Tuning a minibinder against a ray phosphodiesterase

The surface covered by this binder was built mostly from helices, with methionines, leucines, isoleucines and a tryptophan lying among polar and charged side chains. It belonged to a sequence from the high affinity cGMP-specific 3',5'-cyclic phosphodiesterase 9A-like protein, isoform X3, of Batoidea, the rays and skates.

The target sequence: MLSCIEYMFHSLGLVNQFNINGITLKRWLLSVQENYRENPFHNFRHSFCVTQTMHGMIQLCELQARLKPIDILILMTSAVCHDLDHPGLNNT

The starting design, an 80-residue minibinder with four helices: SLEEYKSALNVVRGIKENPEKVVKNFEKFMRKVSADFDLSKEQLDRLIELYKDGLKNFDKELLDEMEKKVKEKMKKEEKQ

Every structure here was computed, and every verdict on binding came from a prediction about the interface, with nothing measured. A script chose the substitutions, all in the binder, and each variant was built on the running best and compared with it.

The first variant, Ala35Gly + Lys73Met + Lys75Ala, had a neutral predicted effect. The new methionine settled against target Leu60, which the lysine had only grazed, while the other two positions made no steady contact before or after. The starting design remained the running best.

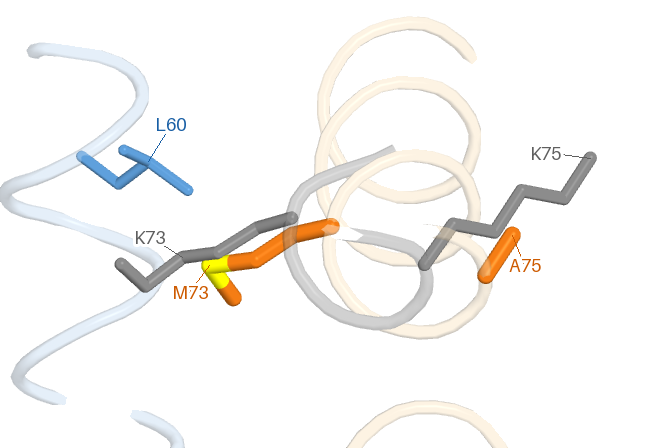
Lys73Met and Lys75Ala with target Leu60, showing old side chains in gray, new ones in orange and target residues in blue. Only one of the repeated predictions is pictured each time, with dashes for its possible hydrogen bonds; the discussion ignores those that don't recur across predictions.

For Glu4Ser + Phe29Val + Tyr51Gly, the predicted effect was negative. Binder Phe29 had spanned target Val32, Asn35, Cys81 and Leu84, whereas valine reached only Cys81. Glycine gave up the tyrosine's packing on target Ile74 and its hydrogen bond to target Thr77. Either lost ring could have mattered.

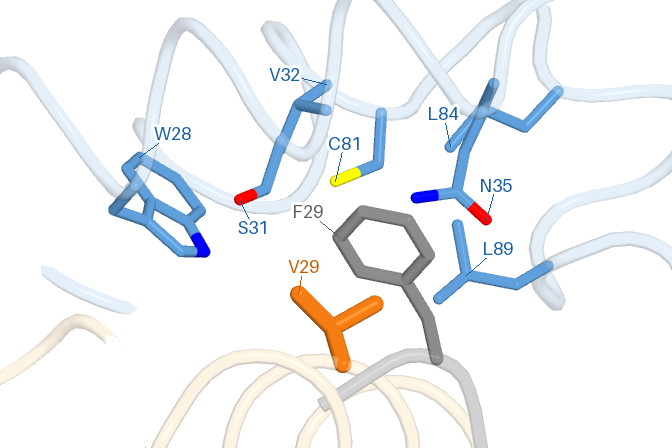
Phe29Val with target Trp28, Val32, Asn35, Cys81 and Leu84.

Ser7Lys + Ile15Pro + Glu65His had a strongly negative predicted effect. Proline lost the isoleucine's hold on target Ile74 and Leu75 and, lacking a backbone NH, may have disturbed the first helix. Histidine still hydrogen-bonded to target Arg66 but could not replace the glutamate's salt bridge. The lysine rested on target Val50, as serine had.

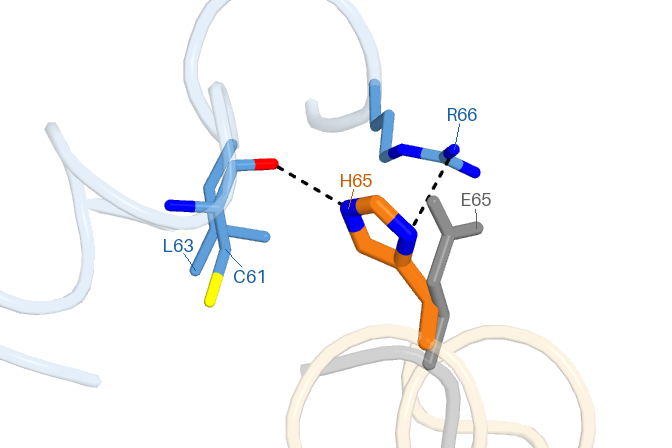
Glu65His with target Cys61, Leu63 and Arg66.

With Phe37Leu + Phe58Val + Leu62Ile, the predicted effect was positive, and this became the running best. Binder Leu37 kept target Trp28 and exchanged Thr24 for Arg27. Binder Val58 retained only target Asp71, giving up Leu67, Ile74 and Leu75, while the isoleucine kept its predecessor's partners. Smaller loop residues may have let the binder seat differently, since its Phe29 now also reached target Trp28 and Ser31.

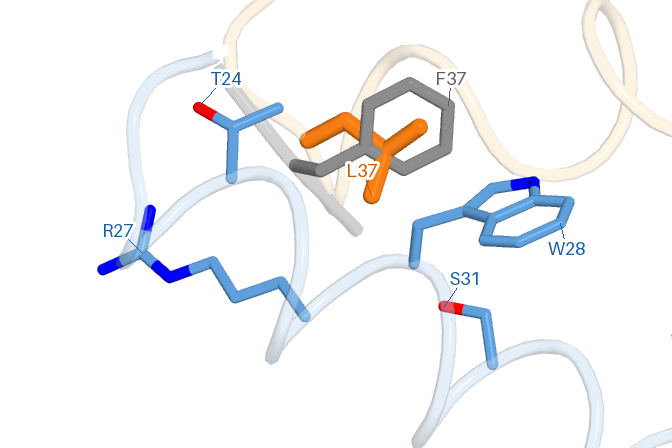
Phe37Leu with target Thr24, Arg27, Trp28 and Ser31.

The predicted effect of Lys32Arg + Met66Arg + Val70Met was strongly negative, and the binder could no longer be placed reliably. Binder Met66 had lain against target Met57, Cys61 and Leu63, with binder Val70 also on Met57. Pushing a charge into that oily patch was a plausible cause, though there were no trustworthy new contacts to check.

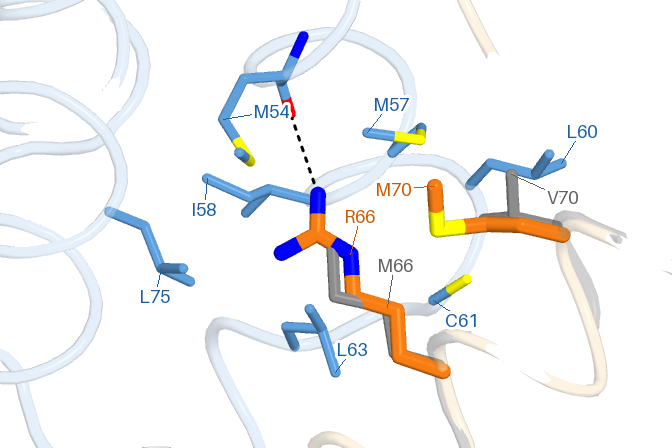
Met66Arg and Val70Met with target Met54, Met57, Cys61 and Leu63.

Tyr51Phe + Ile62Met + Lys69Met + Lys73Leu came out negative in the prediction. Phenylalanine still touched target Ile74 and Thr77, but had no hydroxyl to hydrogen-bond with the threonine. Binder Met69 likewise lost the lysine's bond to the backbone of target Leu60. Added packing between binder Met62 and target Leu63 apparently did not compensate.

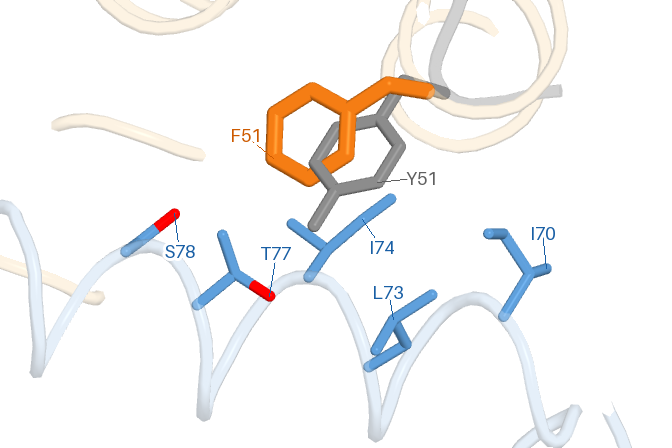
Tyr51Phe with target Ile70, Leu73, Ile74 and Thr77.

Glu4Phe + Tyr51Asn + Gly54Met had a sharply negative predicted effect and yielded no dependable model of the complex. Asparagine was probably too short to do the tyrosine's job. Binder Gly54 had also sat just clear of target Ile70, Asp71 and Ile74, where a methionine may not have fitted.

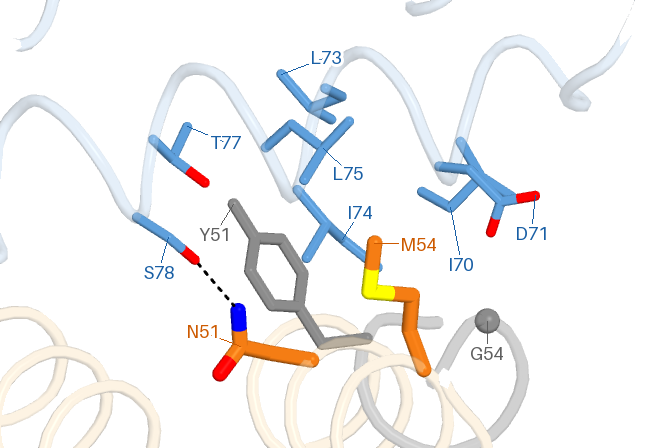
Tyr51Asn and Gly54Met with target Ile70, Asp71, Ile74 and Thr77.

For Tyr51Pro + Leu55Ala + Lys73Arg, the predicted effect was strongly negative too. Proline kept target Ile74 but lost Ile70, Leu73 and the Thr77 hydrogen bond, and could have bent the binder's third helix. The alanine only brushed target Ile74, where leucine had packed, and the arginine stayed at the fringe of target Leu60.

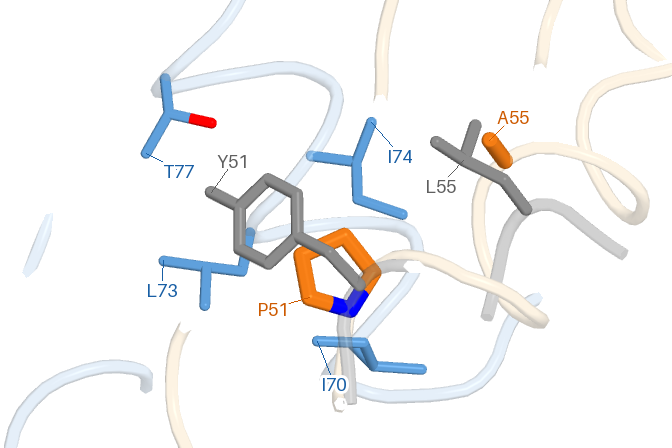
Tyr51Pro and Leu55Ala with target Ile70, Leu73, Ile74 and Thr77.

Glu4Leu + Phe29Ser + Ile62Arg + Lys69Met was neutral in its predicted effect and was not kept. Serine replaced the phenylalanine's broad packing with a hydrogen bond to target Trp28, and the new arginine lay near the like charge of target Arg66. Both looked costly, although gains such as binder Leu4 reaching target Thr53 may have offset them. The ring at binder position 29 seemed less necessary than its contacts suggested.

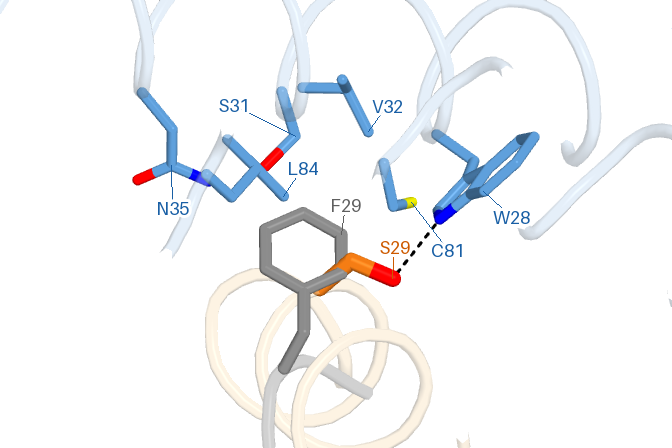
Phe29Ser with target Trp28, Ser31, Val32, Asn35, Cys81 and Leu84.

Ala8Val + Asp36Asn + Lys69Glu produced a positive predicted effect and took over as the running best. Valine packed on target Thr53 and Met54, where alanine had touched Met57. Asparagine formed a hydrogen bond to target Ser31, which aspartate had been barely reaching. Glutamate kept target Cys61 and lost Leu60, but its charge may have better suited the neighborhood of target Arg66. The gain could not be assigned to any one substitution.

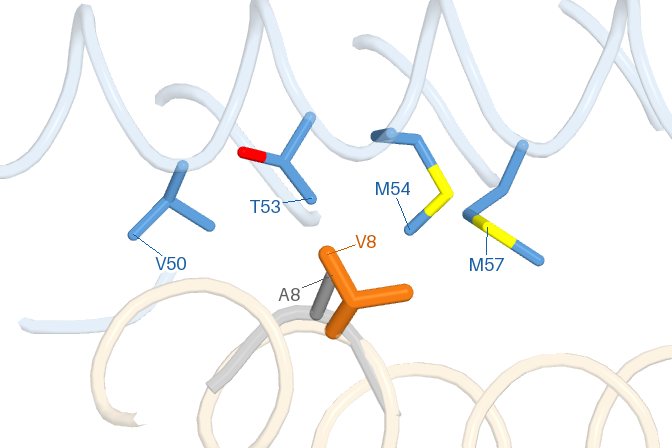
Ala8Val with target Val50, Thr53, Met54 and Met57.

The prediction for Phe29Met + Val33Leu + Val70Trp was strongly negative. Methionine kept just target Trp28 and Cys81, and leucine stayed on target Ser31. Tryptophan spread beyond target Met57 to Thr53 and Leu60, while binder Tyr5 and Lys73 lost Met57 and binder Glu69 lost target Cys61. The large ring may have crowded out its neighbors.

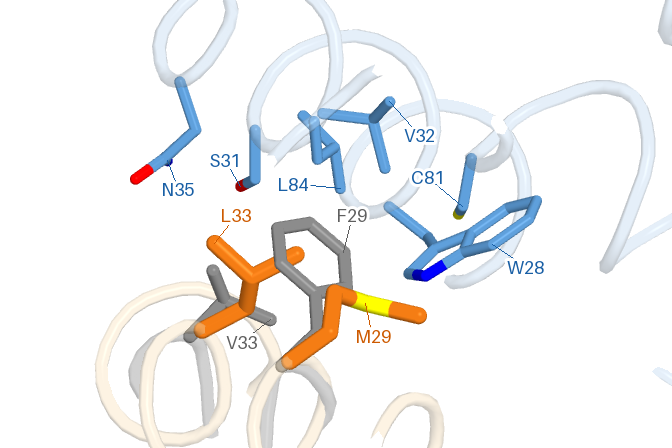
Phe29Met and Val33Leu with target Trp28, Ser31, Cys81 and Leu84.

Tyr5Ser + Asn10Leu + Phe29Leu left the predicted binding essentially unchanged and was set aside. Serine surrendered the tyrosine's packing on target Thr53 and Met57, and binder position 10 remained off the interface. Binder Leu29 held only target Cys81 and Leu84, again suggesting that a smaller residue could be tolerated there.

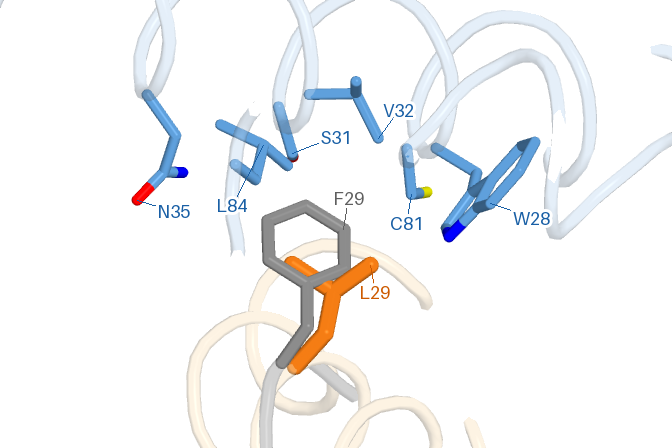
Phe29Leu with target Trp28, Val32, Asn35, Cys81 and Leu84.

The predicted effect of Glu4Asp + Met66Leu + Val70Ile was also neutral, so the running best stood. Leucine kept target Met57 and Leu63 while trading Cys61 for Leu75, isoleucine stayed on Met57, and the shorter acid lost target Val50. The oily patch appeared to accept hydrophobic replacements of similar size.

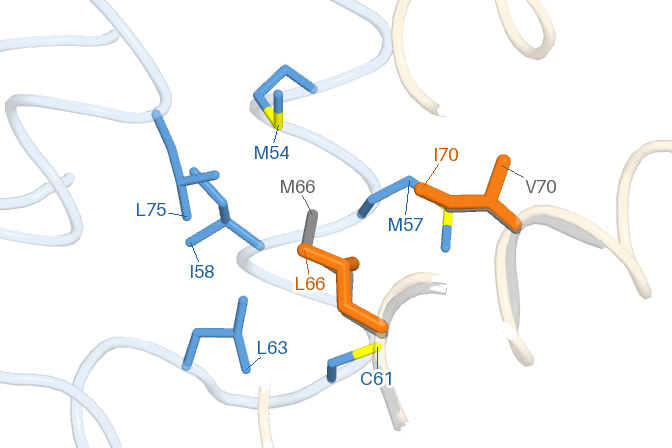
Met66Leu and Val70Ile with target Met57, Cys61, Leu63 and Leu75.

Val11Tyr + Leu55Thr + Lys73Met had a negative predicted effect. Tyrosine kept the valine's partners, target Met54 and Ser78, added Val50 and Ala79, and hydrogen-bonded to His82. The threonine and methionine preserved the earlier contacts with target Ile74 and Met57, respectively. These richer contacts did not explain the decline.

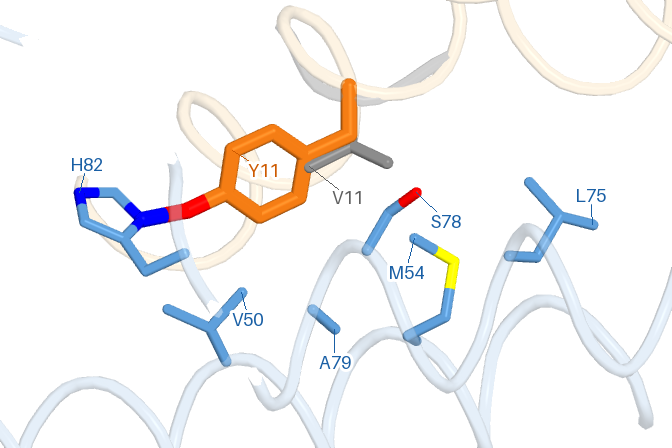
Val11Tyr with target Val50, Met54, Ser78, Ala79 and His82.

With Tyr51Met + Leu63Ala + Glu65Gln, the predicted effect was heavily negative. Methionine still packed on target Ile74 but lost the bond to Thr77, and glutamine reduced the salt bridge with target Arg66 to a hydrogen bond. Binder Leu63 had hardly touched the target, though trimming it might have loosened the binder's own core.

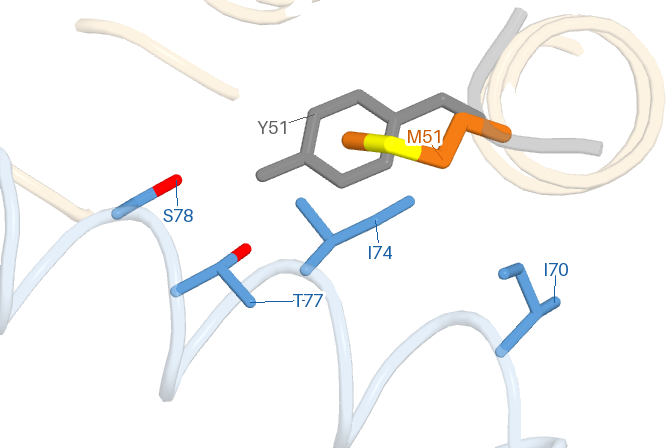
Tyr51Met with target Ile70, Ile74, Thr77 and Ser78.

Val8Ala + Leu37Phe + Glu69Lys, which restored three starting residues, was negative in its predicted effect. Alanine returned from target Thr53 and Met54 to Met57, phenylalanine swapped target Arg27 for Thr24, and lysine regained its backbone bond to target Leu60. This supported the newer residues as a group without separating their contributions.

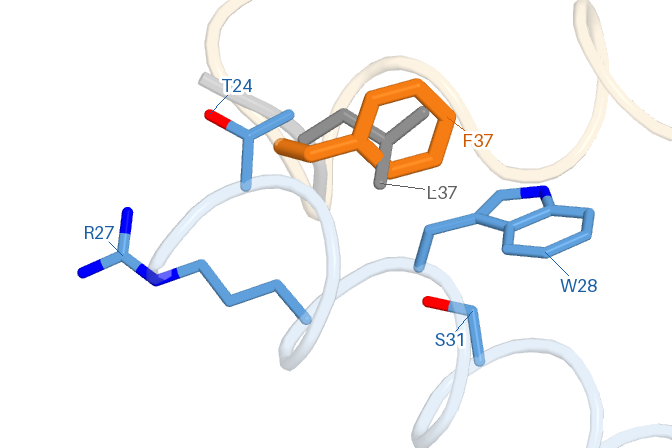
Leu37Phe with target Thr24, Arg27, Trp28 and Ser31.

Asp38Phe + Leu55Pro + Ile62Thr + Leu63Asn drew a strongly negative prediction, with no credible binding arrangement. Binder Leu55 had packed on target Ile74, and binder Ile62 on target Arg66 and Leu67. A proline in the third helix and two polar replacements in the fourth may have undermined the fold itself.

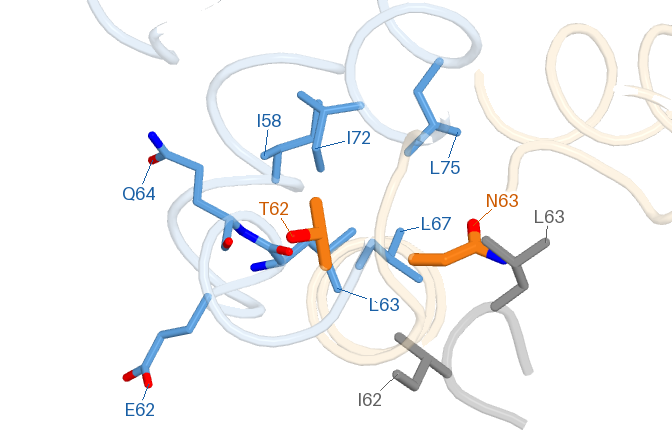
Ile62Thr and Leu63Asn, overlaid on the earlier design's pose, with target Ile58, Leu63 and Leu67.

For Glu3Ser + Glu4Arg + Ala35Gly + Leu55Ala, the predicted effect was positive, giving a new running best. Arginine kept only target Thr53, releasing Cys49 and Val50, and the new serine just grazed target His46. Nearby, binder Ser7 gained a hydrogen bond to His46 and binder Val11 regained target His82, so the first helix may have seated better. Glycine made no steady contact, and alanine largely let go of target Ile74, showing that the leucine's packing could be spared in this setting.

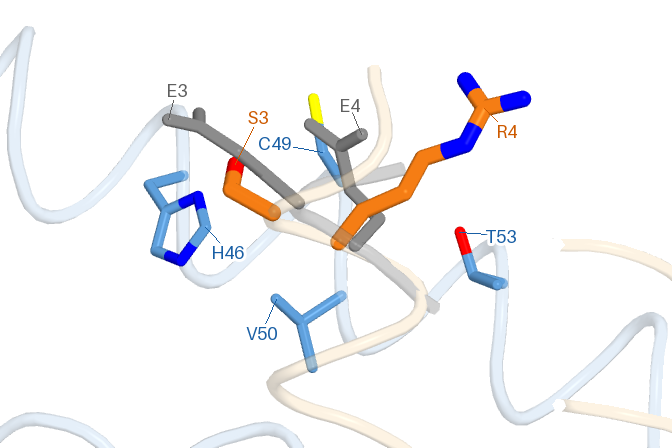
Glu4Arg and Glu3Ser with target His46, Cys49, Val50 and Thr53.

Arg4Asp + Asp38Ser + Val58Phe + Glu69Lys had a negative predicted effect. Aspartate picked up target Cys49, but the first helix lost its bond to target His46 and its packing on Leu75. Serine turned a salt bridge with target Arg27 into a hydrogen bond, and lysine stayed on target Cys61. Phenylalanine recovered target Leu67 and Leu75, yet the extra packing did not rescue the variant.

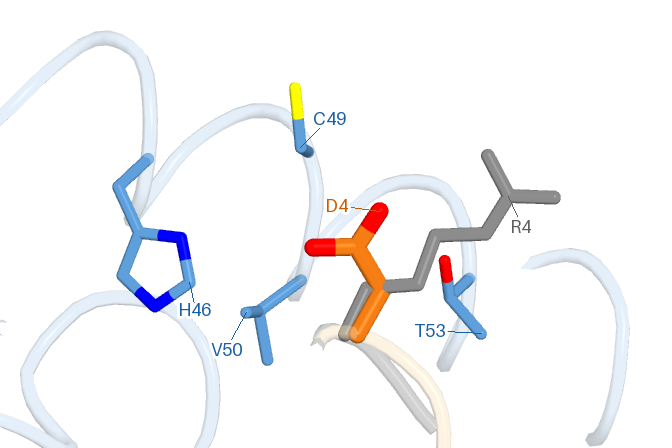
Arg4Asp with target His46, Cys49, Val50 and Thr53.

The best design overall therefore carried Glu3Ser + Glu4Arg + Ala8Val + Ala35Gly + Asp36Asn + Phe37Leu + Leu55Ala + Phe58Val + Leu62Ile + Lys69Glu. Its predicted binding was far better than that of the start, and its interface was modelled with confidence.

Its sequence: SLSRYKSVLNVVRGIKENPEKVVKNFEKFMRKVSGNLDLSKEQLDRLIELYKDGAKNVDKEILDEMEKEVKEKMKKEEKQ

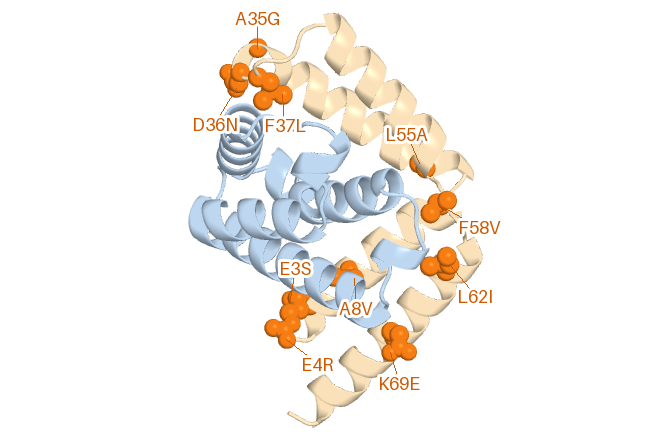
The whole final complex, with the target in pale blue, the binder in pale orange and side chains that differ from the start as orange spheres.

Because substitutions always came in groups, the lessons were inferences. The predictions most consistently favored tyrosine at binder position 51, with its ring on target Ile74 and its hydroxyl bonded to Thr77; every variant that replaced it fared worse. They also favored moderately sized hydrophobic residues at binder positions 66 and 70 against target Met57, and at 8, 11 and 15 along target Met54, Ile74 and Leu75. In the binder's loops, Leu37 beside target Trp28 and Val58 beside target Asp71 belonged to better designs than the phenylalanines they replaced.

Around that packing, the predictions favored acidic binder residues near the target's arginines: Glu65 paired with Arg66, Glu69 close by, and Asp38 paired with Arg27. Hydrogen bonds from binder Ser7 to target His46 and from binder Asn36 to target Ser31 accompanied improvements, while binder positions 4 and 29 accepted varied side chains. The features to avoid, as predicted, were prolines within helices, charge or a bulky ring against target Met57 at binder positions 66 and 70, and probably a large side chain in place of binder Gly54. Added contacts alone were a poor guide to what this surface preferred.